Antibody variants against an ArsR family regulator

The target is an ArsR family DNA-binding transcriptional regulator from Bacteroidota.

Target sequence, whose residues carry no prefix: MDVFQAIADPTRRQIISLLANASLPVNAVAHNFDMTRPAISKHLRILTKCGLVTIRKEGRERYCTVVLSQLAAIGHWVIQYQHFWTDVPDPAAYRRPTYKRRKDDQ

Starting antibody Fv, with heavy (H:) and light (L:) chains each numbered sequentially: VH: QITLKESGPTLVKPTQTLTLTCTFSGFSLSDSGVVASWIRQPPGKALEWLASIYSSGEKYNNPSLKSRLTVTKDTSKNQVVLTMTNMDPVDTATYYCARYQLNDPKDFDETVWGQGTLVTVSS VL: DIQMTQSPSSLSTSVGDRVTITCRASQGIDDDLAWYQQKPGKAPKLLIYAASKLASGVASRFSGSGSGTDFTFTISSLQPEDVATYFCQQYYSYPLTFGQGTKLEIK

In silico complex, binder last:
């Protein structure tokens, strides 16, 4: 599962936002969403498999940490189209139509 | 063998506070991953979850009952206690305690319910 | 809160028949669903957990399937001792919620 599929679920996006503030034990993540631990564990496994979350055991607890750098692919994809929703033209952006190469299409 | 037994009054008057105790045998409430729950069933009606408490001490209450519910545990006595304030005749039901796993799906197979206790709320 | 809608509310059929009961969740619950059997005056007994996994000591004629919002419970060949009320329970999120039940009778 890639990062795009992993964040398509609203609950998983909310988990990422929560973990961006601090590393938390699995139980604390479940509590924040009023979810059962089997339910939250399935979401965390998906996030772990794509590399967005790492889980480490510290004593009796399993701590979840988000790896925000793994969102870079999403950011790169989004920024390609940023000019379609900006209201203020940048005169430098209109000087040459080259540019950007182009990177990959989808 | 794992058993659960509910104890407490079988008749309460409206506005009184109900206190029910669930006593566990065959395992410890301090065991990792154990969840104790209270569920009730009005006569002829569906089951309603009331509250759960984890071995860690985390707890969840049914929001439809607002602040009427308190669930606590006493690990030294291997007991879980439900307190429900301001009882009303609509709260007449069989009250069950149950032990089941919500930490890992494979552990759900260890679910055990008590026999239940009928609590009647009337003048 | 996740509402569990169960159908039918009652069912009368013959020994040896296939029985099918459905449960629908108002939102996705993955496979965090259990099926219970309850006989009069008794506590519920777990039959199926994780939507499709048979609990220990439960006869193989009982089965479950589904994920997300739509779930099915099946008795492949009804036996006389299967007369009971059957209901589903989601354990995806709090509050935990139960279906209204299906009363199963033999005609």
């Amino acid at each position: 599962m890639d990062v795009f599929q992993a964040i398509a679920d609203p609950t998983r996006r909310q988990i990422i936002s929560l973990l961006a503030n601090a590393s938390l034990p699995v139980n604390a993540v479940a509590h924040n969403f009023d979810m059962t631990r089997p339910a939250i564990s399935k979401h965390l496994r998906i996030l772990t498999k794509c590399g967005l979350v790492t889980i480490r055991k510290e004593g009796r607890e399993r701590y979840c940490t988000v790896v925000l750098s793994q969102l870079a692919a999403i950011g790169h994809w989004v920024i390609q189209y940023q000019h379609f929703w900006t209201d203020v033209p940048d005169p430098a952006a209109y000087r040459r139509p080259t540019y950007k190469r182009r990177k990959d299409d989808q | 063998q794992i058993t659960l037994k509910e104890s407490g009054p079988t008749l309460v008057k409206p506005t009184q506070t109900l206190t029910l105790t669930c006593t566990f045998s065959g395992f410890s409430l301090s065991d990792s991953g154990v969840v104790a729950s209270w569920i009730r069933q009005p006569p002829g009606k569906a089951l309603e979850w009331l509250a759960s408490i984890y071995s860690s001490g985390e707890k969840y209450n049914n929001p439809s009952l607002k602040s009427r519910l308190t669930v606590t545990k006493d690990t030294s006595k291997n007991q879980v206690v439900l307190t429900m304030t301001n009882m009303d005749p609509v709260d007449t039901a069989t009250y069950y305690c149950a032990r089941y796993q919500l930490n890992d799906p494979k552990d759900f197979d260890e679910t055990v319910w008590g026999q239940g206790t009928l609590v009647t709320v009337s003048s | 809160d996740i509402q569990m809608t169960q159908s039918p509310s009652s069912l009368s059929t013959s020994v040896g028949d296939r029985v099918t009961i459905t449960c629908r969740a108002s939102q996705g619950i993955d496979d965090d669903l259990a099926w219970y059997q309850q006989k009069p005056g008794k506590a519920p007994k777990l039959l199926i957990y994780a939507a499709s996994k048979l609990a220990s000591g439960v006869a193989s004629r009982f089965s479950g399937s589904g994920s997300g919002t739509d779930f099915t419970f099946t008795i492949s060949s009804l036996q006389p001792e299967d007369v009971a009320t059957y209901f589903c329970q989601q354990y995806y999120s709090y509050p935990l919620t139960f279906g209204q039940g299906t009363k199963l009778e033999i005609k």

All structures and changes in binding here are computed predictions, not laboratory measurements.

Round 1 makes the replacement H:Glu58Gln in CDR-H2, and the antibody is predicted to bind about as well as before. The glutamate only grazes Asn27 and His31, whereas glutamine lies against His31 and hydrogen-bonds to it. The added contact brings no evident benefit, so the starting design remains the template, the best design so far on which each new variant is built.

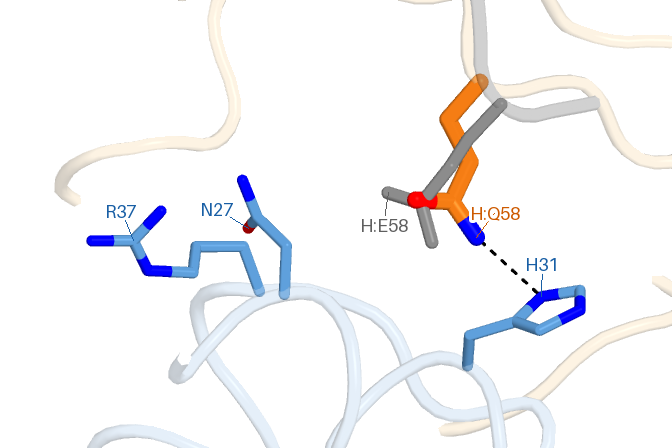
H:Glu58Gln near Asn27, His31 and Arg37, with the old side chain in gray, the new one in orange and target residues in blue. The close-ups each come from a single predicted structure, whose polar contacts are dashed; the text goes by what most predictions agree on, which may be fewer bonds.

Round 2 tries L:Asp32Lys in CDR-L1, a large loss for predicted binding. The aspartate rests against Ala39 and forms a salt bridge with Lys42. With lysine, the complex cannot be modelled reliably. A likely reason is that the charge reversal turns attraction to Lys42 into repulsion. The template keeps its aspartate.

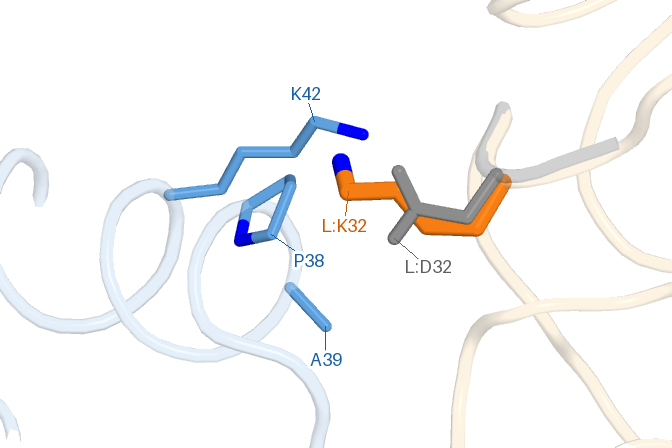
L:Asp32Lys laid onto the earlier design's pose, beside Pro38, Ala39 and Lys42.

Round 3 concerns L:Tyr91Leu in CDR-L3, and the computed verdict is an improved binder. Both residues hydrogen-bond to Thr36 through their backbone. The gains appear in CDR-H3, where H:Asp107 forms a salt bridge with Lys42 and H:Phe108 settles against Thr36 and Pro38. Perhaps the smaller leucine gives that loop room to approach the target. This variant becomes the template.

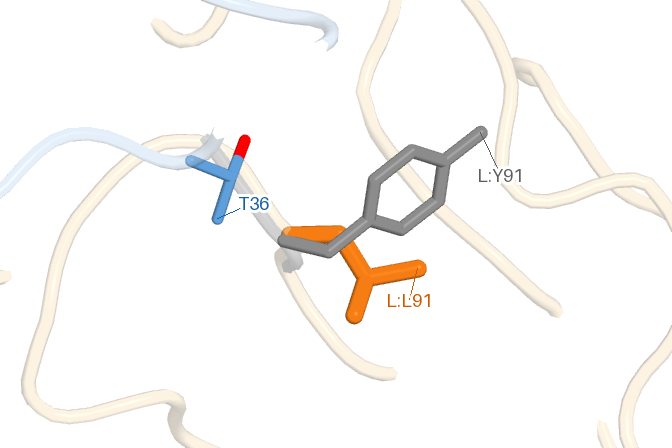
L:Tyr91Leu beside Thr36, with the old binder laid onto the new pose.

Round 4 introduces L:Ser93Asn in CDR-L3, which seems to hurt predicted binding badly. Serine makes only glancing contact with Asp34, Met35 and Thr36, yet the variant has no dependable placement on the target. Those light contacts do not explain so large an effect, though a bulkier residue might disturb the backbone hydrogen bonds made by its two neighbours. Serine stays.

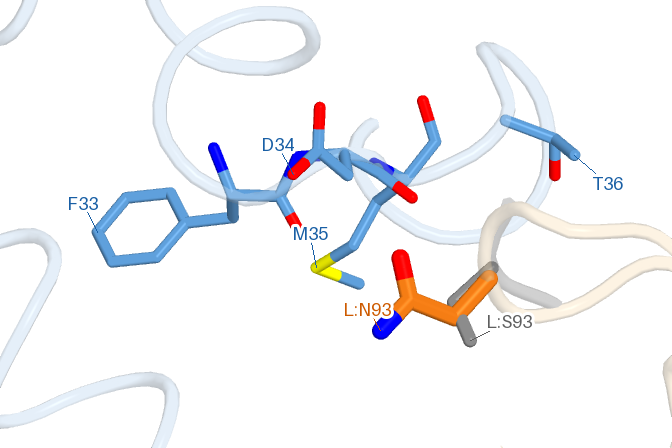
L:Ser93Asn laid onto the earlier design's pose, with Phe33, Asp34, Met35 and Thr36.

Round 5 combines H:Tyr60His in CDR-H2 with L:Asp32Glu, and modelled binding is severely impaired. In the template, the tyrosine leans on His31, while the aspartate touches Ala39 and pairs with Lys42. The variant yields no trustworthy complex. Histidine offers a smaller ring and glutamate holds its charge farther out, but either or both could be responsible. Neither is kept.

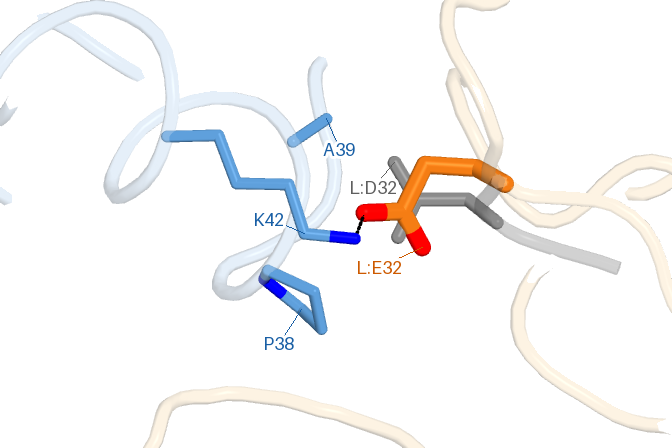
L:Asp32Glu with Pro38, Ala39 and Lys42.

Round 6 pairs H:Glu58Asp with H:Lys106Asp in CDR-H3, and binding is expected to be far better than the template's. The lysine lies against Arg45, placing two positive charges together. Aspartate instead forms a salt bridge with Arg45, touches Lys42 and makes a backbone hydrogen bond to it. Next door, H:Pro105 gains a backbone hydrogen bond to Ser41.

Meanwhile, the shortened H:Asp58 gives up a salt bridge that the template's glutamate makes with Arg37 and merely brushes Asn27, and H:Tyr54 loses its packing against Arg37. Relief of repulsion is an attractive explanation for the gain, but this round cannot divide the credit. Both replacements enter the template.

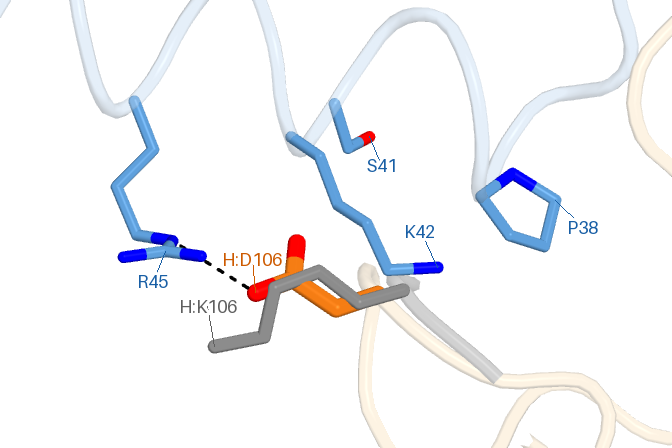
H:Lys106Asp with Pro38, Ser41, Lys42 and Arg45.

Round 7 puts H:Asp58Gln in place, and the antibody is predicted to bind far worse. Where aspartate hardly reaches Asn27, glutamine packs against His31 and hydrogen-bonds to it, but H:Pro105 loses its bond to Ser41. The longer side chain may shift the antibody at a cost elsewhere, which suggests that shortening this residue also matters in round 6. The template is unchanged.

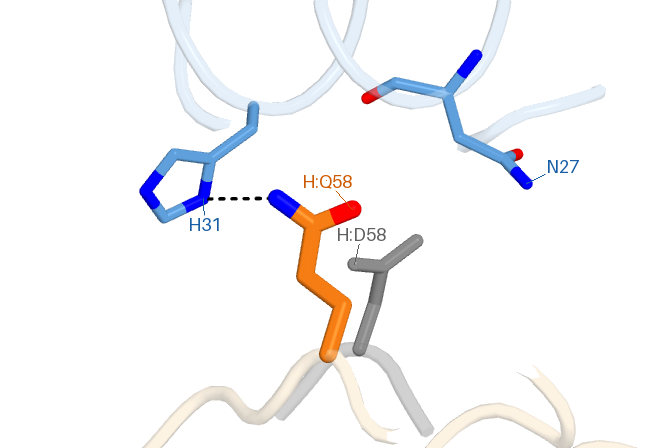
H:Asp58Gln beside Asn27 and His31.

Round 8 joins H:Phe108Tyr in CDR-H3 with L:Asp32Phe, a loss for computed binding. H:Tyr108 keeps the contact with Pro38 but not Thr36. L:Phe32 spreads over Pro38, Ala39 and Lys42 but cannot form a salt bridge, and H:Asp107 also loses its bridge to Lys42, although L:Asp30 now touches that lysine. Arg37 trades contact with H:Leu102 for H:Tyr54 and H:Asp58, and the bond from H:Pro105 to Ser41 disappears. Poorer charge pairing at Lys42 may contribute, though neither replacement is isolated. Both are dropped.

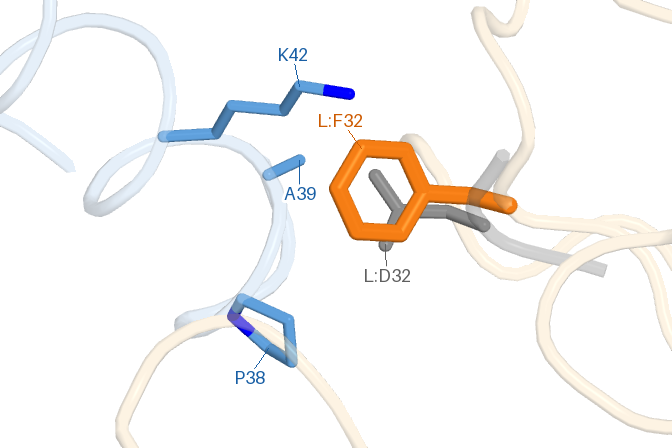
L:Asp32Phe with Pro38, Ala39 and Lys42.

Round 9 examines H:Tyr54Gly in CDR-H2, and the prediction is an equivalent binder. Tyrosine hydrogen-bonds to the backbone of Arg37, while glycine makes no lasting contact with the target. Since the whole side chain can go at no clear cost, that bond probably adds little net stability. The template retains tyrosine.

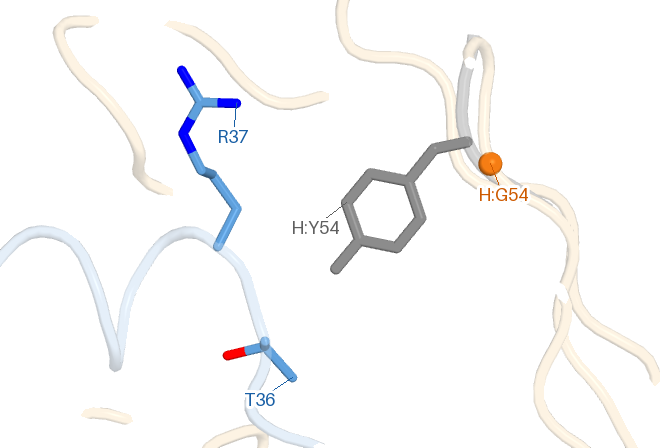
H:Tyr54Gly beside Thr36 and Arg37.

Round 10 tests L:Tyr92Leu in CDR-L3, which appears to do great harm to modelled binding. Tyrosine packs against Met35 and Ala39, hydrogen-bonds to His43 and pairs backbone to backbone with Thr36. The leucine variant finds no convincing binding position. Leucine is hydrophobic too, but it lacks the flat ring and polar tip that seem to suit this site. It is not carried forward.

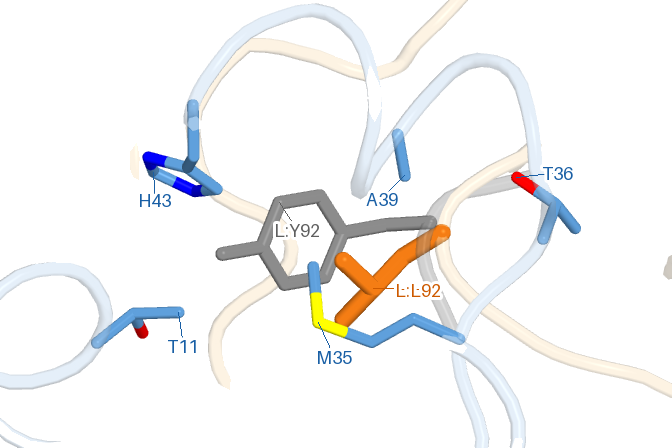
L:Tyr92Leu among Thr11, Met35, Thr36, Ala39 and His43.

Round 11 makes H:Asp58Glu together with L:Leu96Phe in CDR-L3, and predicted binding is greatly impaired. The original residues only skim the target, at Asn27 and Thr36 respectively, and the variant's complex is too uncertain to interpret. Both side chains grow, so crowding is possible. That would agree with round 7, but the phenylalanine could equally be the cause. The template stands.

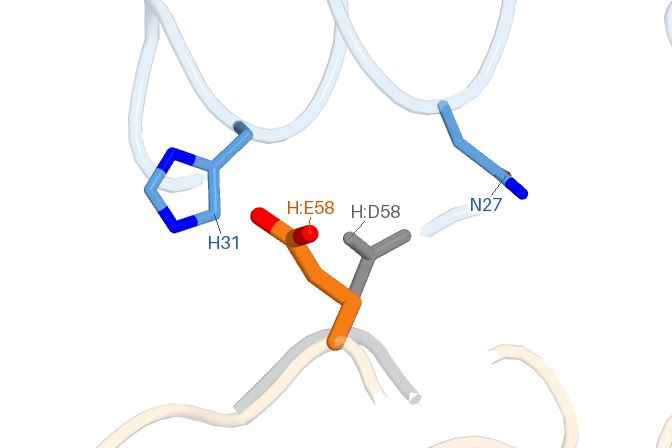
H:Asp58Glu laid onto the earlier design's pose, near Asn27 and His31.

Round 12 tries L:Tyr92Arg, with binding expected to be far worse than the template's. Arginine preserves the packing against Met35 and Ala39 and the hydrogen bonds to Thr36 and His43, even adding a backbone bond to Thr36. The contacts therefore do not explain the result. One possibility is that the aromatic ring itself matters, as round 10 suggests, and that positive charge is costly near this basic surface. Tyrosine stays.

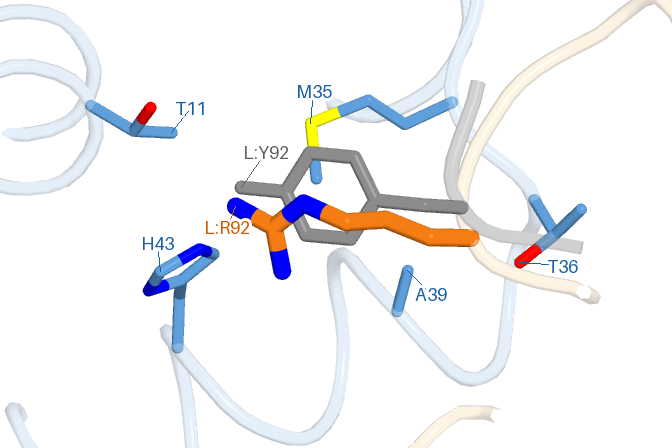
L:Tyr92Arg among Thr11, Met35, Thr36, Ala39 and His43.

Round 13 places H:Pro105Asp in CDR-H3, and the antibody is predicted to bind better. The backbone hydrogen bond at this position moves from Ser41 to Arg45. Neighbouring H:Asp106 gives up its salt bridge with Arg45 to pack against and pair with Arg37. H:Ser56 gains a hydrogen bond to Asn27, while H:Phe108 loses contact with Thr36. Removing the rigid proline may let the loop settle differently, and another negative charge should suit the nearby arginines. This variant becomes the template.

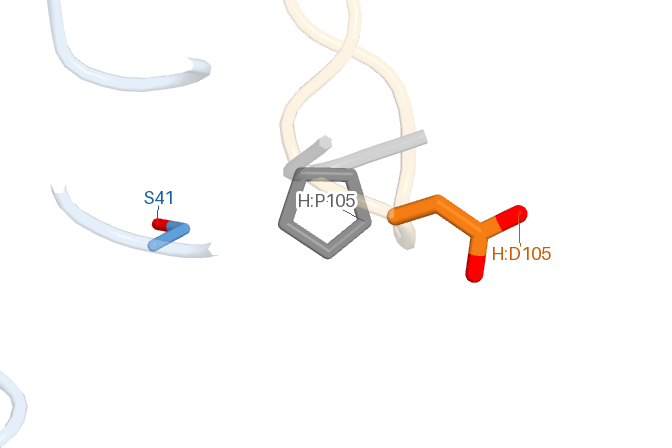
H:Pro105Asp beside Ser41.

Round 14 combines H:Asp106Gly with L:Asp32Phe, a setback for computed binding. H:Asp106 bridges Arg37 and Arg62 and hydrogen-bonds to Ser41, whereas glycine only grazes Pro38. L:Phe32 again replaces a salt bridge to Lys42 with packing. New bridges link H:Asp58 to Arg37 and L:Asp30 to Lys42, but H:Ser56, H:Leu102 and H:Asp105 each lose a contact. The new pairings apparently fail to compensate, though the cost of each replacement is unknown. Neither is adopted.

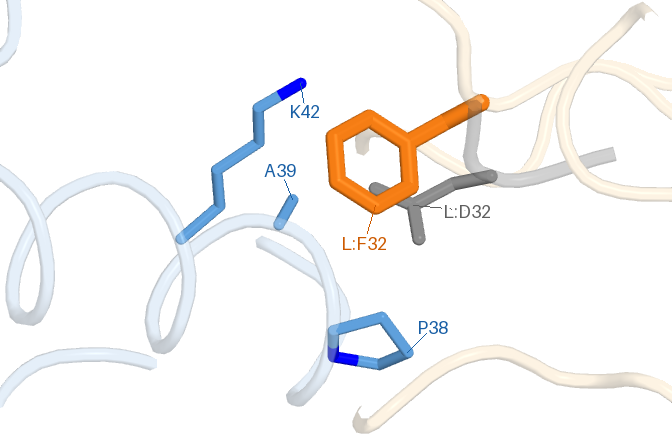
L:Asp32Phe near Pro38, Ala39 and Lys42.

Round 15 considers H:Asp58Asn, and the modelled verdict is a comparable binder. Aspartate lightly touches Asn27 and His31. Asparagine hydrogen-bonds to the Asn27 backbone and rests on His31, while H:Ser56 loses its bond to Asn27. Taken with rounds 1 and 7, and allowing for their different templates, this suggests that length matters more here than charge. The template keeps aspartate.

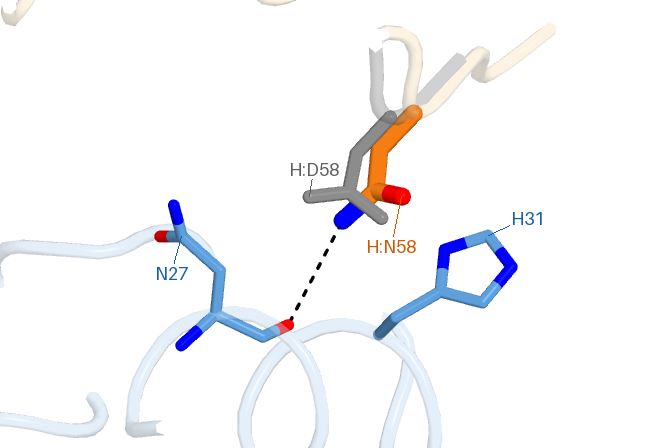
H:Asp58Asn beside Asn27 and His31.

Round 16 pairs H:Tyr60Val with L:Tyr94Arg in CDR-L3, which seems to hurt predicted binding. Valine loses the tyrosine's packing and hydrogen bond at His31. L:Arg94 keeps the backbone pairing with Asp34, but exchanges packing against Met35 and Thr36 for contact with Asp34 and hydrogen bonds to His31 and the Met35 backbone. H:Tyr54 moves its contact from Arg37 to His31, and H:Ser56 and L:Tyr92 each lose a hydrogen bond. The loss of either aromatic ring could be responsible, and both tyrosines are retained.

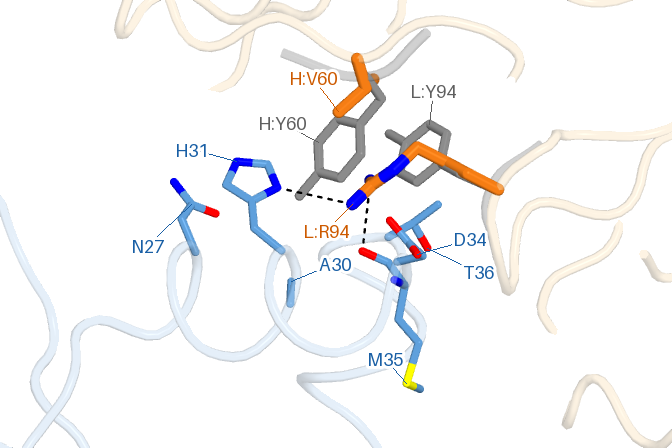
L:Tyr94Arg and H:Tyr60Val with Asn27, Ala30, His31, Asp34, Met35 and Thr36.

The best design overall is the template from round 13, carrying L:Tyr91Leu, H:Glu58Asp, H:Pro105Asp and H:Lys106Asp. It is predicted to bind far better than the start, and its interface is modelled with confidence.

Final sequence: VH: QITLKESGPTLVKPTQTLTLTCTFSGFSLSDSGVVASWIRQPPGKALEWLASIYSSGDKYNNPSLKSRLTVTKDTSKNQVVLTMTNMDPVDTATYYCARYQLNDDDDFDETVWGQGTLVTVSS VL: DIQMTQSPSSLSTSVGDRVTITCRASQGIDDDLAWYQQKPGKAPKLLIYAASKLASGVASRFSGSGSGTDFTFTISSLQPEDVATYFCQQLYSYPLTFGQGTKLEIK

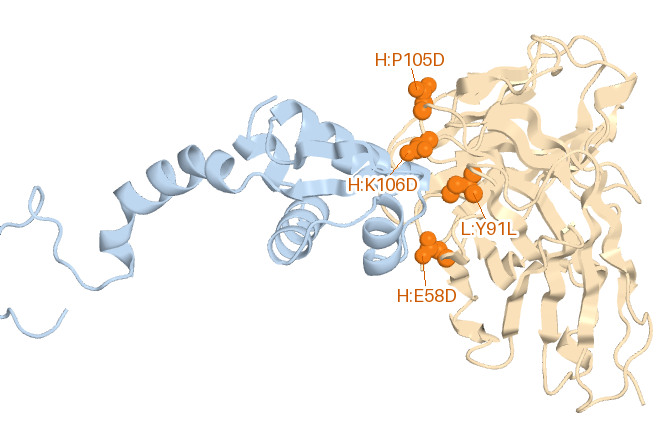
The whole final complex, with the target in pale blue, the binder in pale orange and side chains that differ from the start as orange spheres.

Against this target, the predictions favor acidic side chains facing its basic patch. L:Asp31, L:Asp32 and H:Asp107 surround Lys42, H:Asp106 pairs with Arg37 and Arg62, and aspartate is preferred to proline at H:105, beside Arg45. Next to these charges, H:Leu102 and H:Phe108 provide hydrophobic cover for Pro38.

They also favor a CDR-L3 whose backbone pairs with the target loop from Asp34 to Thr36. That means leucine over tyrosine at L:91, the small serine at L:93 and especially tyrosine at L:92, which packs against Met35 and Ala39 and reaches His43. L:Tyr94 on this loop and H:Tyr60 on His31 look worth keeping, although they are only replaced in combinations. At H:58 a short side chain, aspartate or asparagine, is preferred, while H:54 can do without its ring.

The predictions argue against positive charge facing Lys42 or Arg45, against trading the aspartate salt bridges for uncharged residues, against lengthening the side chain at H:58 or L:93, and against leucine or arginine at L:92, even where the replacement appears to add contacts.